Q: What chemical problem does this site pose?

A: The target, a PAS domain-containing protein from Sulfitobacter, presents hydrophobic side chains among charged ones, mostly arginines. A binder has to cover the greasy surface without burying charges that lack partners.

Q: The target sequence is: MYEHPKDPQNIVKLNDFHAHHSFSAIAQVEAYWEGLRQDRLLPKRSDIDPRGIEAALEYAFILERVAPGVARMRIAGSHLSDLMGMEVRGMPITAFLSTESRRRFSDTLEELFSTPAVGTLALRNETGAAEGRMVLLPLKSDMGDVTRMLGCFVTKGDIAADPCRFNIEDIQVRPLMAQQPVFDRAPQPPVADAPKAQRPVRQQCTDGGSVPYLRLVKSDS

The starting nanobody, numbered sequentially rather than by an antibody scheme, is: QVQLVESGGGLVQAGGSLRLSCAASGRTFDDYAMGWFRRAPGKEREFVATIIASGRSTFYTDSVKGRFTISRDHAKNTVSLQMNSLRPEDTAVYYCAASEENFFATRPRFMDYWGQGTRVTVSA

Predicted starting complex, target first:
């Protein structure tokens, strides 16, 4: 599986990374995950079929929760290895975050597992030259608990020397509810981003018991 | 601690058929992608066929499409490779392999467990 730079879609160069086309892998992975879970709260790890996200595979990864707020990559596409300049299997996902962003990321990650919830992050590398987007989608493990996660991490812009680390610019958390059948009401599309803040539920439910000193509010944009 | 044991290899004439089988010991089978890889004399190990944990999707290298069929039996913890229309270039040691992840299960380096191999020789 090797991408070649001559394809416009796969060029890491400037002309493709801005705006719209550049993050389509995120949308594909999220749409696949949504379609897979259907009437369940969330899908099992073993249900994920790489044919369903073939165009996004190089950006995709699977996390395993190993402690509260700590998850490591079970497997990851080549983009993630390229960002670190080394094999990333077994590495904690927080290795991609700046020191300043790690606690906030870890607190969010634990919330995503315990609620469970979908997380969407806007990121920027430490030099400011590259933009990143990450989606984190919970999965049931083979034991039935929510300790795995399908992720997709795409970057655009000038990547400095490895390893590349990112600051969080924004986090959006979308709780999942088993008793909220979409057909129950006129669907409320996942509202436009903005609402933002509209997930205050996070604030109050932060807990599940992983209570961060930081509180996610720091991450407003 | 997970063991994979291949069987069914042997000598066959070109155009013939063989069925390889791989039995998994331990309890890795239902949640693992399973596959077959092969190494011909003087070459590196290459992907032949893979089936994801659920059994819903299969993947084949181009040179075997239409001739080989991978299948799995969850009740018996086995994965099989039916090889039809065999050619001399299919001569190799065939290895069963398993991965906890369905992703990238066409790459040898992402397989977590390997069998010892079974030799298939296809005579002209």
């Amino acid at each position: 599986m090797y991408e070649h730079p001559k394809d416009p879609q796969n060029i890491v160069k400037l002309n493709d990374f801005h705006a719209h086309h550049s993050f389509s892998a995120i949308a594909q992975v999220e749409a696949y995950w949504e379609g897979l879970r259907q009437d369940r709260l969330l899908p099992k790890r073993s249900d994920i079929d790489p044919r369903g996200i073939e165009a996004a595979l190089e950006y995709a990864f699977i996390l395993e929760r190993v402690a509260p707020g700590v998850a490591r990559m079970r497997i990851a596409g080549s983009h993630l290895s390229d960002l670190m300049g080394m094999e990333v299997r077994g590495m904690p996902i927080t290795a991609f975050l700046s020191t300043e962003s790690r606690r906030r990321f870890s607190d969010t990650l634990e919330e995503l597992f315990s609620t469970p919830a979908v997380g969407t992050l806007a990121l920027r590398n430490e030099t400011g030259a590259a933009e990143g987007r990450m989606v984190l989608l919970p999965l049931k493990s083979d034991m039935g608990d929510v300790t795995r996660m399908l992720g997709c991490f795409v970057t655009k812009g000038d990547i400095a020397a490895d390893p590349c680390r990112f600051n969080i610019e924004d986090i959006q958390v979308r709780p999942l509810m088993a008793q909220q059948p979409v057909f129950d009401r006129a669907p409320q599309p996942p509202v436009a981003d903005a609402p933002k803040a509209q997930r205050p539920v996070r604030q109050q439910c932060t807990d599940g018991g992983s209570v961060p000193y930081l509180r996610l509010v720091k991450s407003d944009s | 601690q997970v063991q994979l044991v291949e069987s069914g290899g042997g000598l066959v004439q070109a155009g013939g058929s063989l069925r390889l089988s791989c039995a998994a010991s331990g309890r890795t089978f239902d949640d693992y992608a399973m596959g077959w890889f092969r190494r011909a004399p003087g070459k590196e190990r290459e992907f032949v066929a893979t089936i994801i944990a659920s059994g819903r999707s299969t993947f084949y290298t181009d040179s075997v499409k239409g001739r080989f069929t991978i299948s799995r039996d969850h009740a018996k913890n086995t994965v099989s490779l039916q090889m039809n229309s065999l050619r001399p270039e299919d001569t190799a040691v065939y290895y069963c392999a398993a991965s906890e992840e369905n992703f990238f299960a066409t790459r040898p380096r992402f397989m977590d467990y390997w069998g010892q191999g079974t030799r298939v020789t296809v005579s002209a």

What is known about the pair?

A: Every structure and outcome here comes from computation, and nothing is measured. The starting design has no reliable predicted pose. It is the first reference, meaning the best design so far, on which each round builds.

Q: What does A53I do in the binder's CDR2?

A: It ranks lower. Neither the alanine nor the bulkier isoleucine version is placed reliably, so contacts cannot say why.

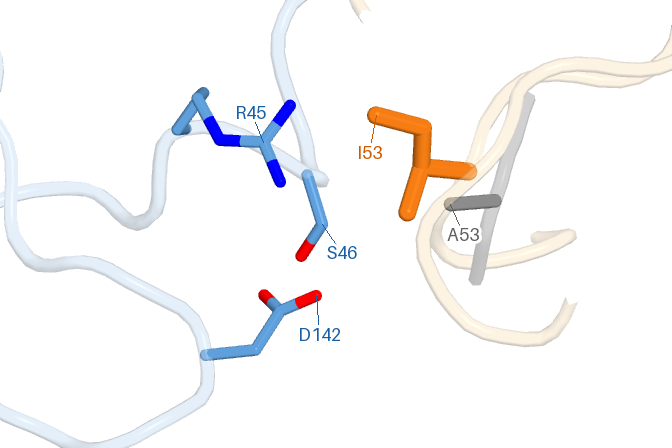
A53I near target Arg45, Ser46 and Asp142, with the old side chain gray, the new one orange and target residues blue. In every panel, a dashed line is a polar contact in that particular model; the text goes by what most predictions agree on, which may be fewer bonds.

Q: And F59G, in the same loop?

A: This also ranks lower. Glycine removes an aromatic ring and loosens the backbone, but the pose remains uncertain.

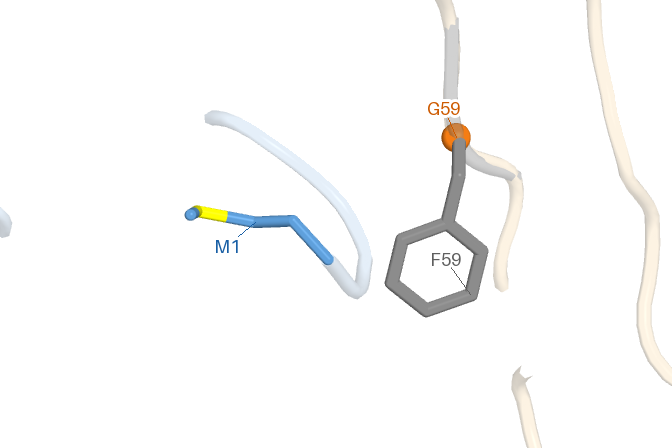
F59G with target Met1.

Q: What about D31G/S54M, across CDR1 and CDR2?

A: The pair ranks below the reference. A charge disappears and a small polar residue becomes long and greasy, with no dependable contacts to interpret.

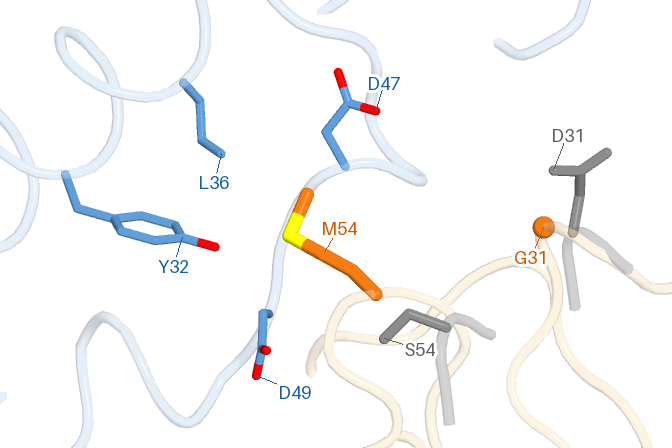
D31G/S54M with target Tyr32, Leu36, Asp47 and Asp49.

Q: How does F59K/R107W fare?

A: It ranks lower. CDR2 trades a ring for a positive charge and CDR3 does the reverse, leaving the placement unresolved.

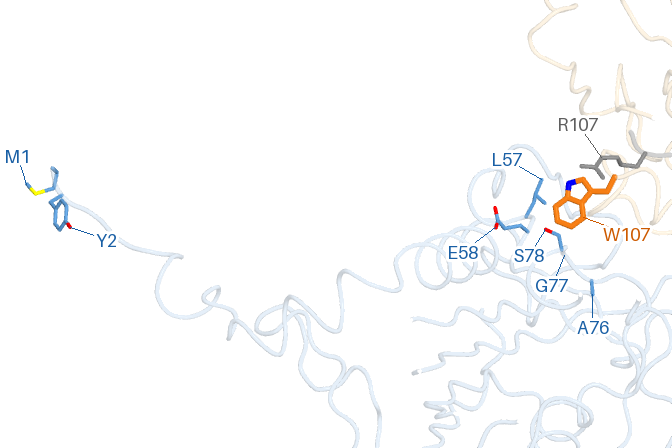
R107W with target residues including Leu57, Glu58, Ala76 and Gly77.

Q: And E100Q in CDR3?

A: Lower again. Glutamine keeps roughly the shape of glutamate without its charge, but no trustworthy pose links that loss to the result.

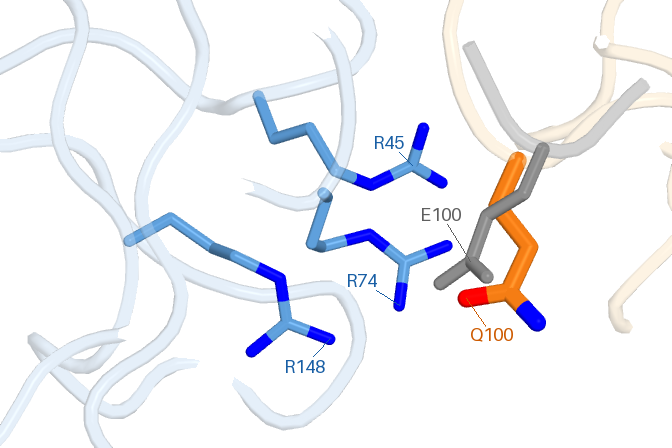
E100Q with target Arg45, Arg74 and Arg148.

Q: What comes of D31P/F59L?

A: It ranks lower, so the starting design remains the reference. Proline constrains CDR1 and leucine replaces the CDR2 ring, but the pose is too doubtful to explain the drop.

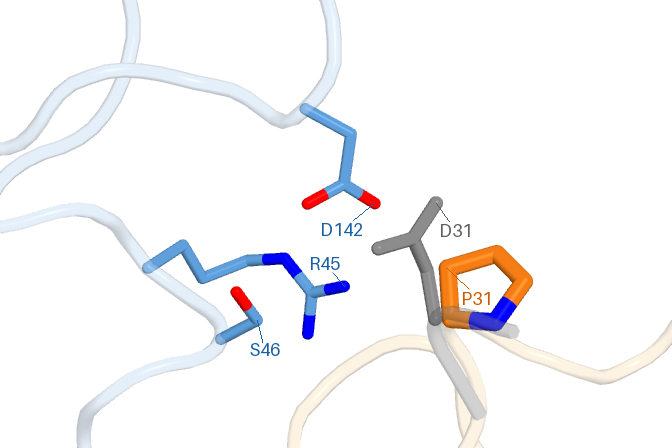
D31P with target Arg45, Ser46 and Asp142.

Q: What about F110Y in CDR3?

A: It ranks higher and becomes the reference. A credible pose now appears, with binder Tyr110 resting against target Ile75 and Arg89. Tyrosine adds only a hydroxyl, which plausibly suits a boundary between hydrophobic and charged surface.

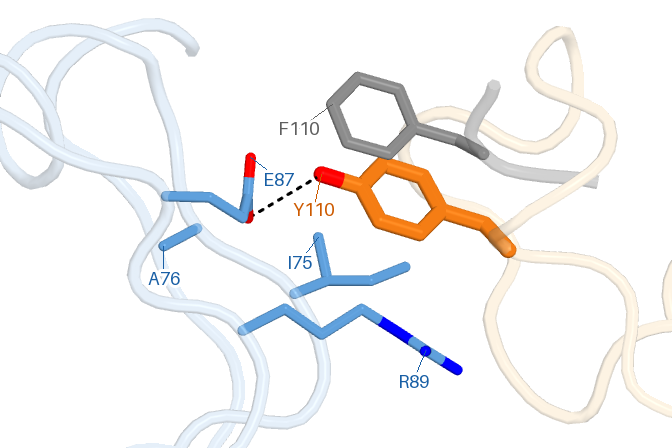
F110Y with target Ile75, Ala76, Glu87 and Arg89.

Q: How does S57D/Y110H compare?

A: It ranks far lower, and the pose becomes uncertain. In the reference, Ser57 of CDR2 hydrogen-bonds to target Asp49 and lies against Arg51. An aspartate there might repel Asp49, while histidine offers target Ile75 less hydrophobic surface than tyrosine does. Either edit could be responsible.

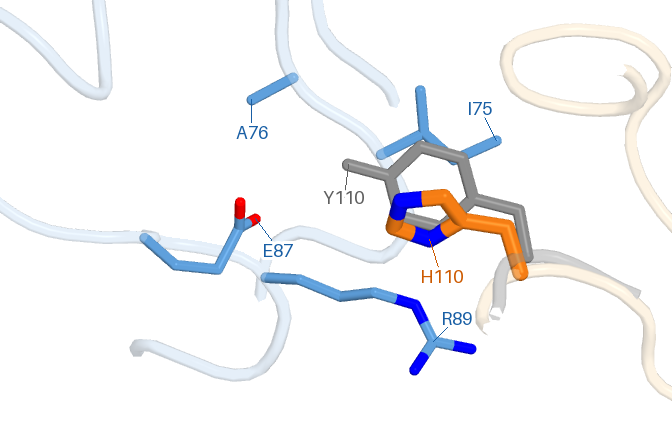
Y110H overlaid near target Ile75, Ala76, Glu87 and Arg89.

Q: And E101D/N102D in CDR3?

A: This falls far below the reference, again without a reliable pose. Before the edits, binder Glu101 forms salt bridges with target Arg74 and Arg148 and touches Ile62 and Ile75. Binder Asn102 hydrogen-bonds to the target backbone at Ser46 and Ile48. Aspartate lacks asparagine's hydrogen-bond donor, a possible cause, though this round cannot separate that from shortening Glu101.

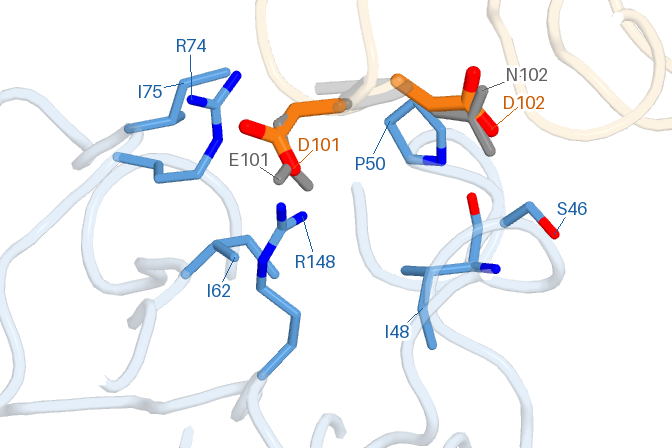
E101D/N102D overlaid near target Ser46, Ile48, Arg74 and Arg148.

Q: What does D112Y do?

A: It ranks far lower. Asp112 of CDR3 pairs with target Arg74 in the reference, whereas the tyrosine variant cannot be placed with confidence. That suggests the salt bridge matters and a neutral ring cannot substitute.

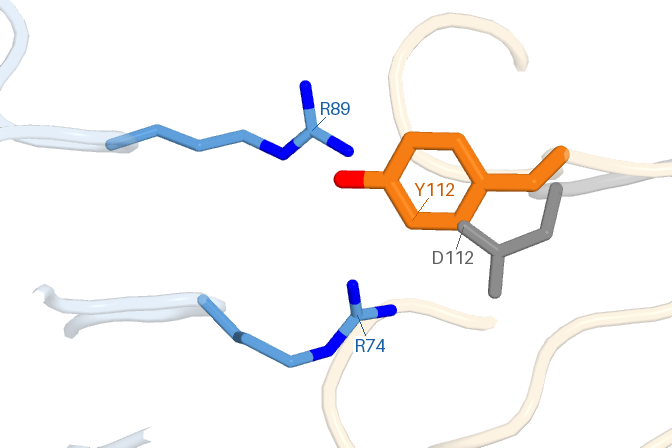
D112Y overlaid near target Arg74 and Arg89.

Q: And F103L, also in CDR3?

A: It ranks far higher and joins F110Y in the reference. Binder Phe103 contacts a hydrophobic cluster of target Ile48, Pro50, Ile53, Leu57, Ile62, Ile75 and Leu150. Leucine keeps these except Leu57 and Leu150, so broader contact does not explain the gain. Perhaps the smaller, more flexible side chain fits with less strain.

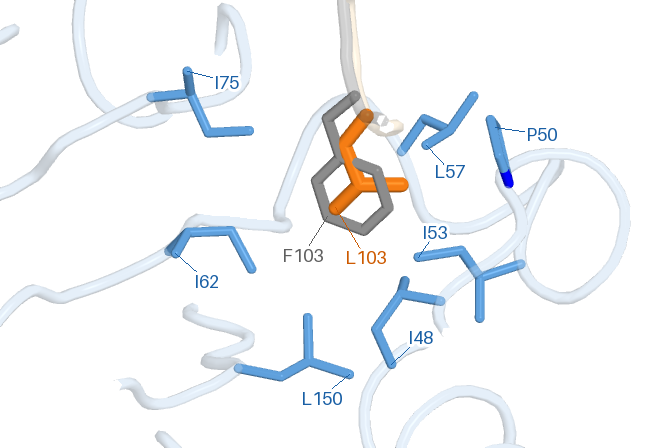
F103L with target Ile48, Pro50, Ile53, Leu57, Ile62, Ile75 and Leu150.

Q: What happens with D31R in CDR1?

A: The design ranks lower. Binder Asp31 has a salt bridge to target Lys44 and a hydrogen bond to Ser46, although it lies near the like-charged Asp142. Arginine keeps a backbone hydrogen bond to target Arg45 and pairs with Asp142, but gives up Lys44 and Ser46 and brings positive charge close to Arg45. Binder Glu100 and Glu101 also lose their bridges to target Arg148. The edit seems to exchange one repulsion for another, at added cost.

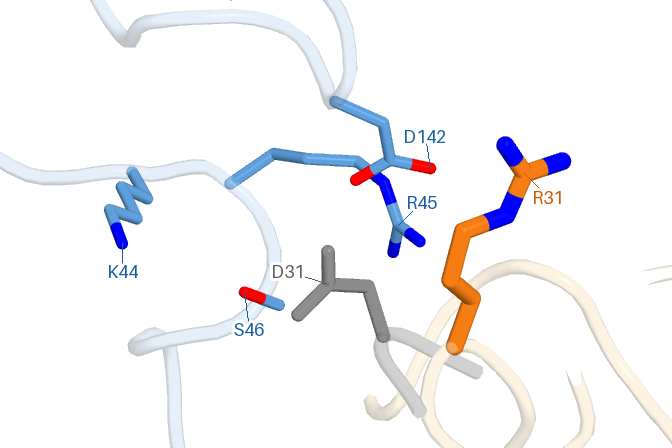
D31R with target Lys44, Arg45, Ser46 and Asp142.

Q: How about L103V/R107M?

A: It ranks far lower. Of the target's hydrophobic cluster, binder Val103 reaches only Ile75. Binder Arg107 only grazes target Ala76, and methionine makes no lasting contact. Valine being too short is the likelier explanation, but the edits are not tested separately.

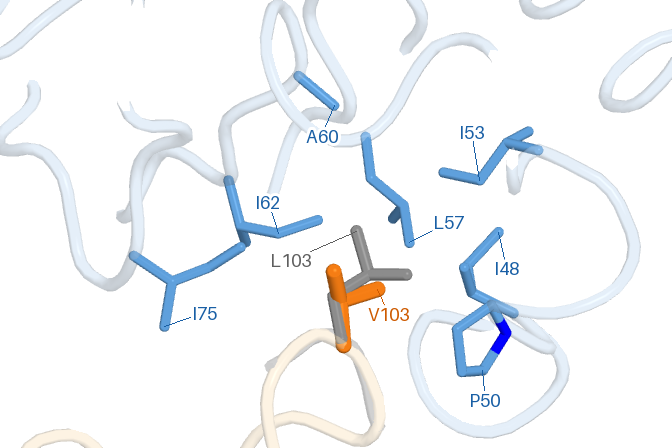
L103V with target Ile48, Pro50, Ile53, Leu57, Ala60, Ile62 and Ile75.

Q: And E101D/F104H?

A: It ranks about level, so neither edit is kept. Binder Asp101 preserves the bridges to target Arg74 and Arg148. Binder Phe104 lies against target Leu57, Ile75, Ala76 and Gly77, and histidine drops Ala76 but hydrogen-bonds to the Leu57 backbone. Elsewhere, binder Asn102 gains contact with target Pro50, and binder Tyr110 a backbone hydrogen bond to target Arg89, without evident benefit. That Asp101 is tolerated here points toward N102D as the trouble in the earlier pair.

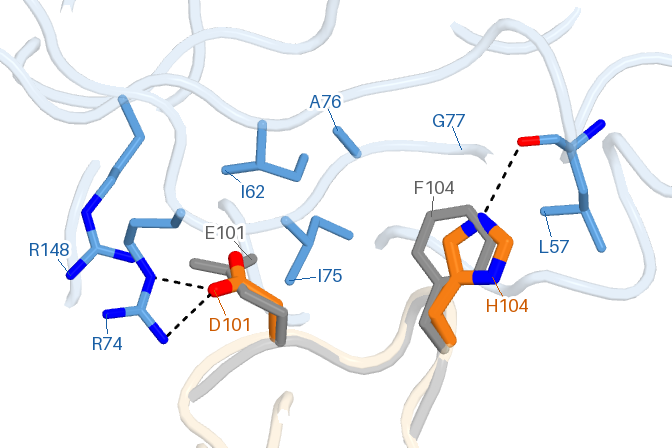
E101D/F104H with target Leu57, Ile62, Arg74, Ile75, Ala76, Gly77 and Arg148.

Q: What about D31S/E101D?

A: This ranks higher, and both edits are carried forward. Binder Ser31 gives up target Lys44 and Ser46 but hydrogen-bonds to Arg45 and Asp142, keeping its backbone bond to Arg45. Binder Asp101 still meets target Ile62, Ile75 and Arg74, though it loses the Arg148 bridge. Neutral serine may help by avoiding the repulsion that aspartate and arginine each encounter, but no variant isolates it.

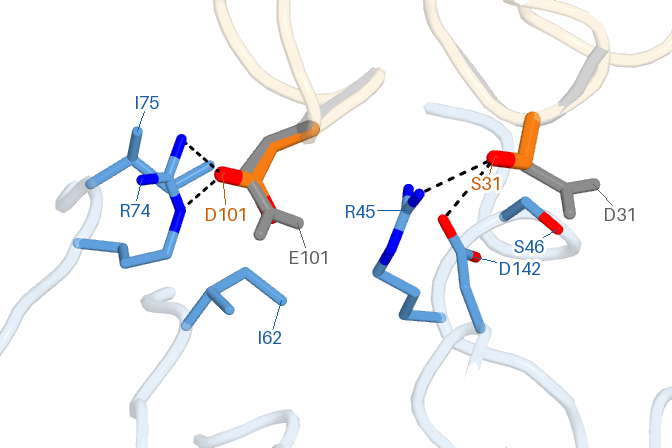
D31S/E101D with target Arg45, Ser46, Ile62, Arg74, Ile75 and Asp142.

Q: Where does that leave the design?

A: The best overall carries D31S/E101D/F103L/F110Y and ranks far higher than the start, with a confidently predicted interface. Its sequence is: QVQLVESGGGLVQAGGSLRLSCAASGRTFDSYAMGWFRRAPGKEREFVATIIASGRSTFYTDSVKGRFTISRDHAKNTVSLQMNSLRPEDTAVYYCAASEDNLFATRPRYMDYWGQGTRVTVSA

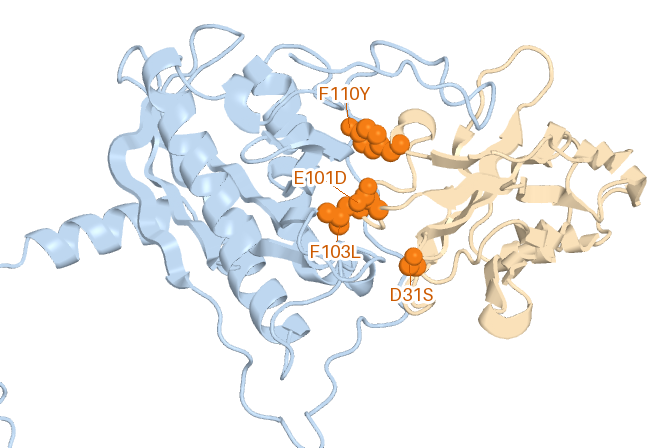
The whole final complex, with the target pale blue, the binder pale orange and side chains that differ from the start as orange spheres.

Q: What does this target want from a binder?

A: The predictions favor a CDR3 that combines hydrophobic packing with acidic partners for arginines. Binder position 103 meets the target's isoleucine-rich cluster, where leucine outranks phenylalanine and valine appears too short. Binder Phe104 covers target Leu57 and Ile75, and histidine seems tolerable there. Position 110 favors tyrosine, which in the final model also hydrogen-bonds to target Glu87 and the Ala76 backbone.

Binder Glu100, Asp101 and Asp112 all pair with target Arg74, with Glu100 also reaching Arg148 and Asp112 reaching Arg89. Binder Arg109 pairs with target Glu87. Neutral polar side chains appear to suit binder positions 31, 57 and 102, while binder Phe59 rests on target Pro50 and Arg51.

The predictions disfavor arginine at binder position 31 and tyrosine in place of Asp112. Less certainly, because the evidence comes from paired edits, they also disfavor aspartate at 57 or 102 and histidine at 110.